# Design review: a nanobody against a NIPSNAP domain-containing protein

Target, a NIPSNAP domain-containing protein: MFYRRKHYIIKSSFIETFNDHFNNTNLPNQLKHGSRLVGRWMRDQKDGTTEVFAIWEYDHYEDYIAIETQIKNDRAHVARIKDWYELHGGRDHVLSEYILEVKNEALEDTVSK

Starting nanobody: QLQLVESGGGLVQPGGSLRLSCEASGFTFSKNIMGWYRQAPGKQRELVAFITGTGKIGYADSVKGRFTISRDNAKNTVYLQMNSLRPEDTAIYYCATVIIDKSGGIKIRDYWGKGTPVTVSS

Predicted starting complex, target first:
Amino acid sequence: MFYRRKHYIIKSSFIETFNDHFNNTNLPNQLKHGSRLVGRWMRDQKDGTTEVFAIWEYDHYEDYIAIETQIKNDRAHVARIKDWYELHGGRDHVLSEYILEVKNEALEDTVSK
Amino acid sequence: QLQLVESGGGLVQPGGSLRLSCEASGFTFSKNIMGWYRQAPGKQRELVAFITGTGKIGYADSVKGRFTISRDNAKNTVYLQMNSLRPEDTAIYYCATVIIDKSGGIKIRDYWGKGTPVTVSS
Repeated sequence: MFYRRKHYIIKSSFIETFNDHFNNTNLPNQLKHGSRLVGRWMRDQKDGTTEVFAIWEYDHYEDYIAIETQIKNDRAHVARIKDWYELHGGRDHVLSEYILEVKNEALEDTVSK
Repeated sequence: QLQLVESGGGLVQPGGSLRLSCEASGFTFSKNIMGWYRQAPGKQRELVAFITGTGKIGYADSVKGRFTISRDNAKNTVYLQMNSLRPEDTAIYYCATVIIDKSGGIKIRDYWGKGTPVTVSS
């Protein structure tokens, strides 16, 4: 089992747009290519930002790499992502104003089996 | 230093075959995903095939059943057997890998060879 956490700090005024994009675009694409979502959660940080994170699971680390290879070469999906950024002022604008921090981190399971 | 050296490209008639090779060095070959990409003139580079360190394989739909990827870990070499070649397979073919660092967060860096040209023409 391989687990990763995708973690974001998002300007709170953008959170509905950000979560809609995930649910309508990123999630269906991840599932299509074989990723499994454990869960995705958010928490208001009370400073004008919202923390969002998701935990993804894979049978093996190599499955994650194979899936990511397929996703980055899914030209229709890549075009949908580009169009979404353009709709919201362009990639540089979105990443400077709205999506303030992005992390993708491997996790170790601590529960005895 | 990481190096990827492709060979085996050339001119071939439609219906013909070619075998591409990519010799790799400067990383732990047996544990890394290896891939073949191609770029035709005026088009974006596209994935053709990949093979993981554990032998998991994926193909682009346009080449399924005609192309076979394989690896020889003893020789640090990945192969692409291309059969039933068509004019639309004409492109520069690139060997690729990724180097992954998990120590501070997942960081994925792509590496490419210089490419080997394939021309499928009467």

The site combines a helical face of the target, from Y61 to R75, with a strand patch that includes R4 and N104 to A106. Numbering runs sequentially along each chain, without an antibody scheme. All structures and binding outcomes here are computed, not measured. The starting nanobody is the first lead, and each design mutates the current lead.

## 1. I106->V

I106->V appears to lower predicted affinity for the target. In CDR3, I106 rests against target R4, Y64, N104, E105 and A106, and shares a backbone-to-backbone hydrogen bond with N104. The valine design has no reliable pose, but being one carbon shorter, valine may underfill this patch.

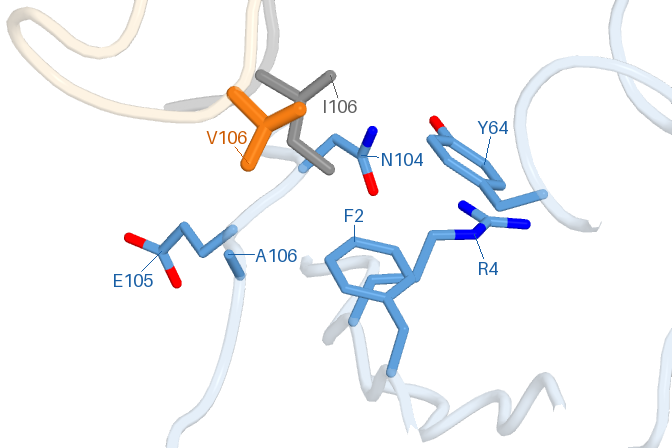
I106->V, with the old side chain gray, the new one orange, and target F2, R4, Y64 and N104 to A106 blue. Only one of the repeated predictions is pictured each time, with dashes for its possible hydrogen bonds; only those that persist from model to model count as bonds in the text.

## 2. I106->P

With I106->P, binding is predicted to be far looser than in the current lead. No dependable placement emerges. Proline lacks an amide hydrogen and restricts the backbone, so it could disrupt both the pairing with target N104 and the surrounding packing.

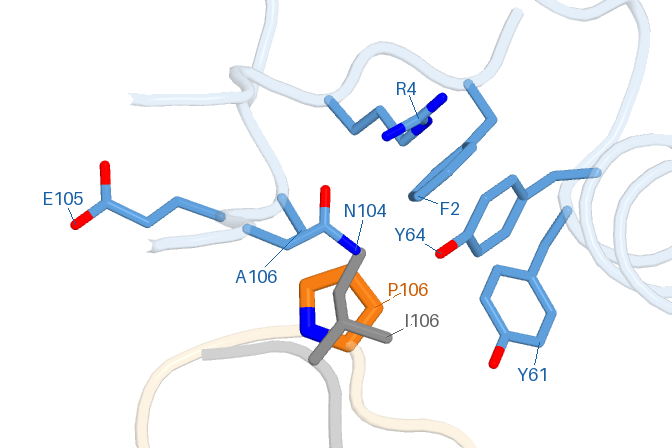
I106->P beside target R4, Y61, Y64 and N104 to A106.

## 3. I100->A

Carrying I100->A, the nanobody is predicted to bind more strongly, and it becomes the current lead. CDR3's I100 contacts target Y61 and I65, while alanine retains only Y61. Binder V98 and I108 now reach target I65 as binder I33 leaves it, and binder K102 gains target A106. The smaller side chain plausibly lets the rest of CDR3 settle against the target.

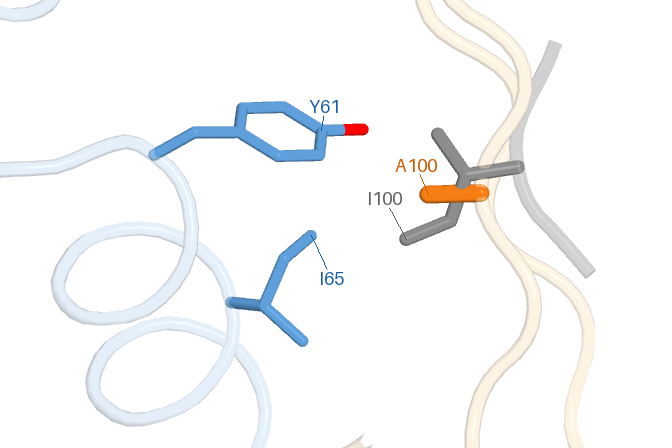
I100->A beside target Y61 and I65.

## 4. I106->Q

The I106->Q design's modelled grip is much looser than the current lead's. Isoleucine's contacts with target Y64 and the strands give way to an uncertain pose. Burying a polar amide there probably costs hydration without adequate return.

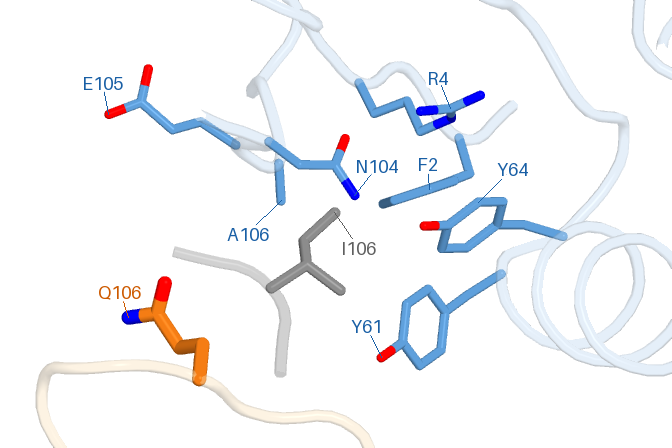
I106->Q laid onto the earlier design's pose, with target R4, Y64 and N104 to A106.

## 5. G53->K

G53->K is expected to weaken the complex greatly. This CDR2 glycine only grazes target E62, and the lysine design cannot be placed reliably. Although the charges are complementary, the loop may need glycine's small size or backbone freedom.

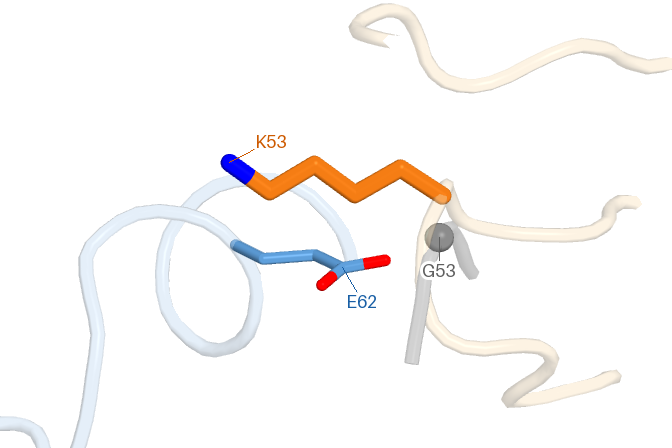
G53->K beside target E62.

## 6. T54->K

The binder bearing T54->K is predicted to engage the target about as tightly as the current lead, so threonine stays. In CDR2, T54 makes two hydrogen bonds to target E62. Lysine keeps the backbone bond and replaces the other with packing, apparently an even trade.

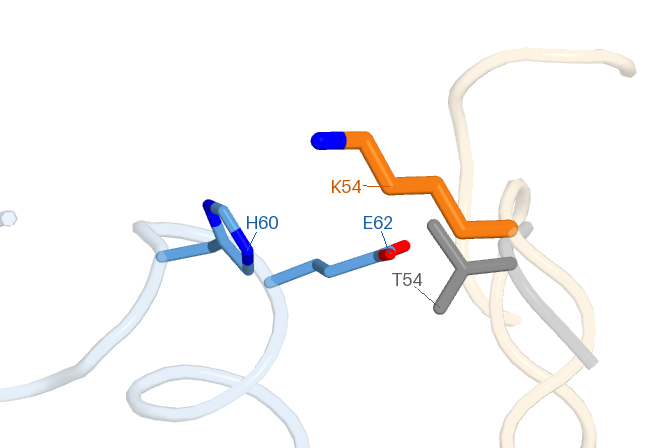
T54->K beside target H60 and E62.

## 7. D101->M

It would seem that D101->M leaves computed affinity far lower. CDR3's D101 hardly meets target Y61, and methionine yields no trustworthy pose, so contacts do not explain the loss. A long nonpolar side chain might alter the loop's shape.

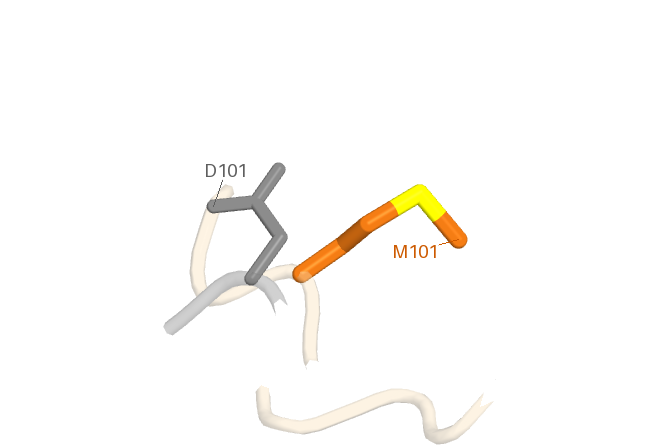
D101->M, with no target residue near enough to draw.

## 8. K56->A

The prediction for K56->A is much looser binding than the current lead's. CDR2's K56 forms a salt bridge with target D63. Alanine cannot make that pair and leaves the pose unresolved, suggesting that the bridge anchors CDR2.

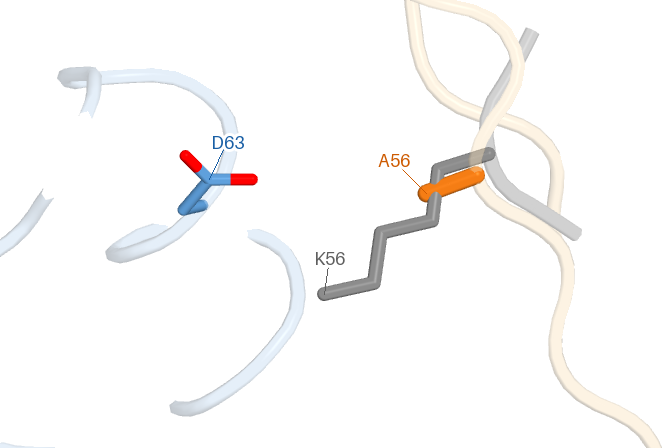
K56->A beside target D63.

## 9. D101->N

Carrying D101->N, the nanobody is predicted to bind much like the current lead, and the mutation is not kept. Asparagine, like aspartate, only brushes target Y61. The negative charge seems dispensable when size and polarity are similar.

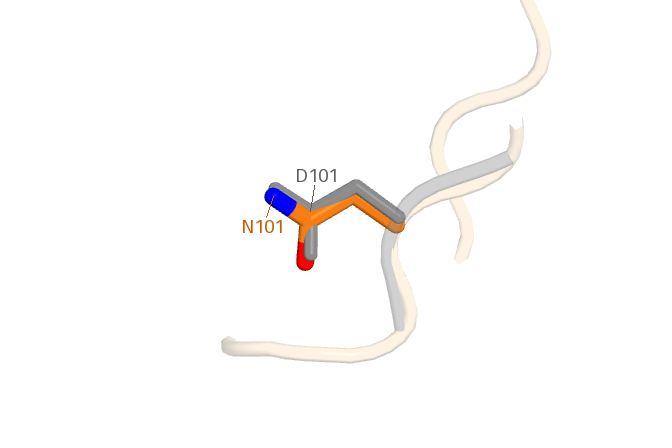
D101->N, with no target residue in drawing range.

## 10. I108->K

The I108->K design's computed grip is looser than before. CDR3's I108 lies against target Y64, I65 and E68, whereas lysine keeps only I65 and forms no salt bridge with E68. Binder V98 loses target I65, and binder K102 loses target A106. Binder I33 shifts from target A66 to I65, and binder I106 gains target F2. A branched hydrophobic residue seems to seat CDR3 better than a flexible charged one.

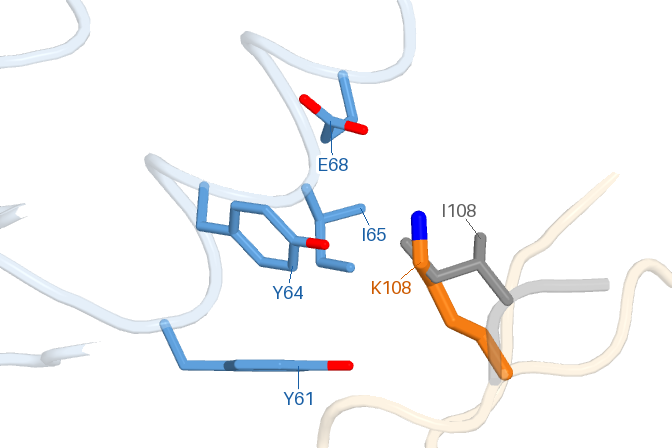
I108->K beside target Y61, Y64, I65 and E68.

## 11. I106->N

I106->N is expected to weaken the complex severely. No credible pose replaces isoleucine's fit against target Y64 and the strands. Taken with valine, proline and glutamine, this suggests that the position needs both sufficient hydrophobic bulk and a backbone free to pair.

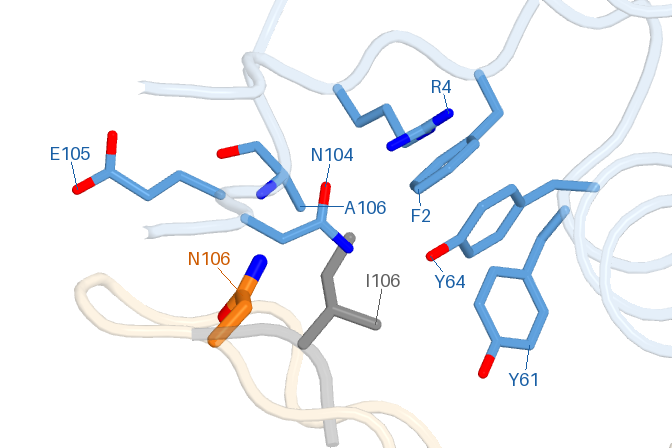
I106->N beside target R4, Y61, Y64 and N104 to A106.

## 12. D101->T

The binder bearing D101->T is modelled to hold on about as tightly as the current lead, which keeps its aspartate. Contact with target Y61 remains marginal. Aspartate, asparagine and threonine are all small and polar, which may be what separates them from methionine.

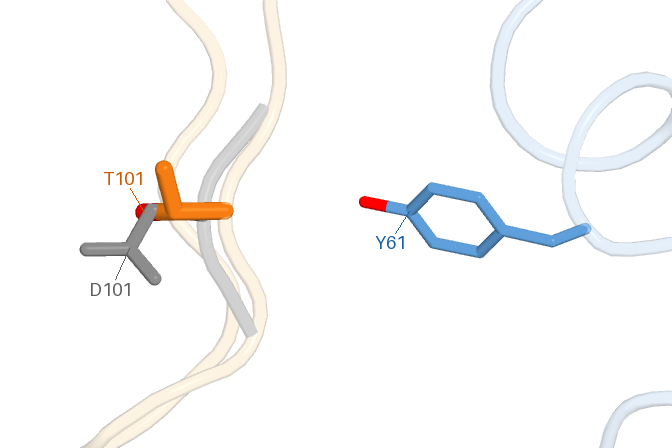
D101->T beside target Y61.

## 13. T54->R

T54->R appears to raise predicted affinity, and this design becomes the current lead. Arginine keeps the backbone hydrogen bond to target E62, replaces threonine's other bond with a salt bridge, and lies against target H60 and E62. Binder T52 also gains contact with E62. Since lysine brings no gain, charge alone seems insufficient, and arginine's broad, flat guanidinium group may make the difference.

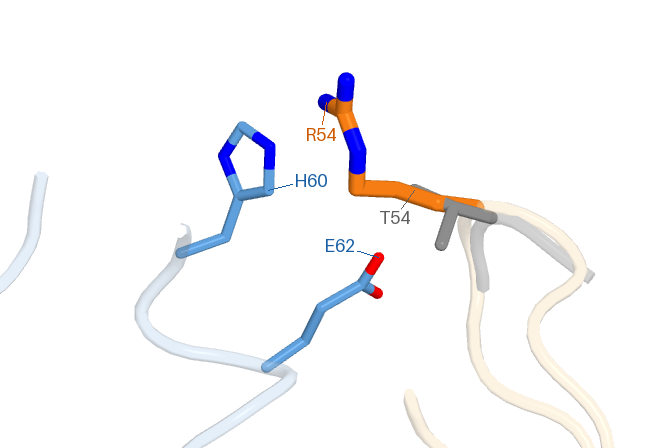
T54->R beside target H60 and E62.

## 14. K102->Y

With K102->Y, predicted binding is looser than the current lead's. Either residue at this CDR3 position contacts target Y61 and A106. The losses lie elsewhere: binder R54's salt bridge to target E62, and binder I108's contact with target E68. The rigid ring may nudge the nanobody out of position.

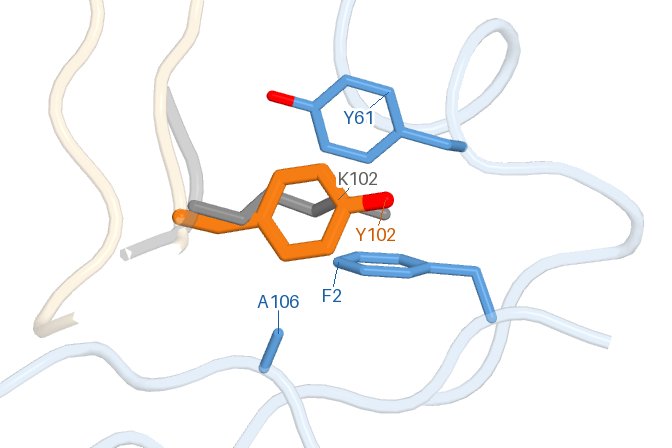
K102->Y beside target F2, Y61 and A106.

## 15. F50->S

Carrying F50->S, the nanobody is predicted to be a weaker binder than the current lead. CDR2's F50 covers target A66 and Q70, while serine scarcely reaches Q70. Removing the ring probably leaves a gap against the helix.

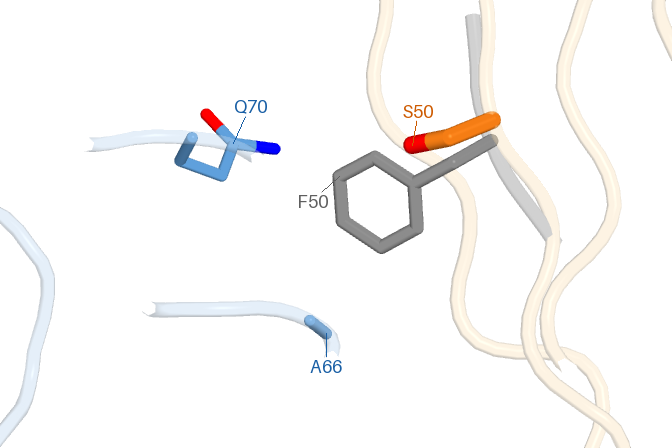
F50->S beside target A66 and Q70.

## 16. I33->L

The I33->L design's modelled grip is tighter than before, making it the current lead. CDR1's I33 touches target A66, while leucine spans I65 and A66. Binder T52 loses its contact with target E62, and binder G53 its backbone hydrogen bond to that residue. Branching farther from the backbone may fit the helix well enough to outweigh both losses.

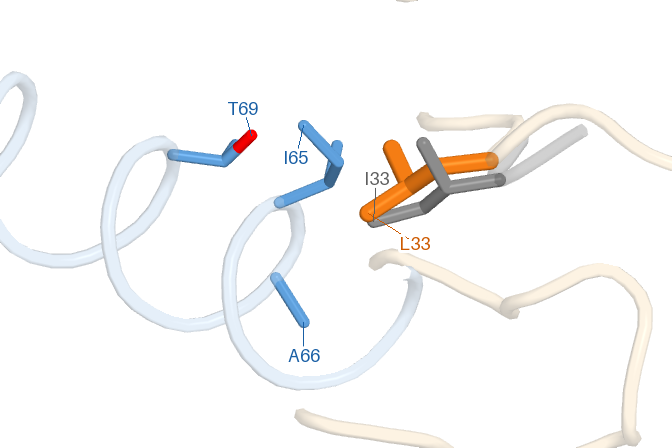
I33->L beside target I65, A66 and T69.

## The final design and what the target wants

The best design carries I100->A, T54->R and I33->L, and is predicted to bind far better than the start.

Final nanobody: QLQLVESGGGLVQPGGSLRLSCEASGFTFSKNLMGWYRQAPGKQRELVAFITGRGKIGYADSVKGRFTISRDNAKNTVYLQMNSLRPEDTAIYYCATVIADKSGGIKIRDYWGKGTPVTVSS

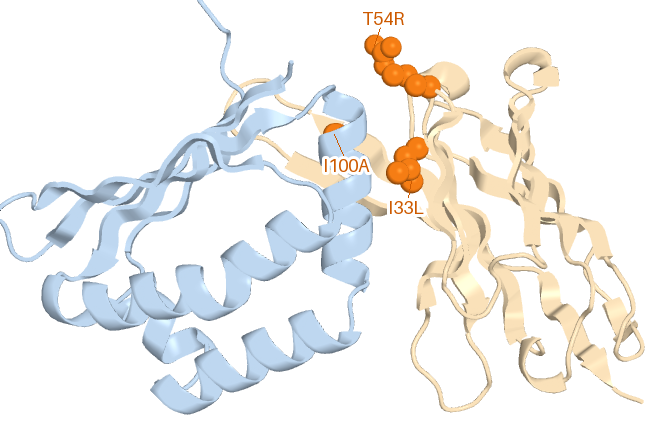
The final complex, with the target pale blue, the binder pale orange, and side chains that differ from the start as orange spheres.

The predictions favor hydrophobic cover over target Y61, Y64, I65 and A66, supplied by binder L33, F50, V98 and I108, with a small alanine at 100. At binder 106 they favor isoleucine over every replacement tried, filling the strand patch and pairing with target N104's backbone.

Beside target E62 and D63, they favor binder R54 and K56. In the final model, K56 keeps its salt bridge, while R54 shows packing and a backbone hydrogen bond. Binder D110 pairs with target K72, and framework Y37, L47 and Q44 meet target N73 or R75, though no mutation tests these contacts.

On the binder, the predictions argue against lysine at 53 or 108, methionine in place of a small polar residue at 101, tyrosine at 102, and stripping away F50's ring or K56's charged side chain.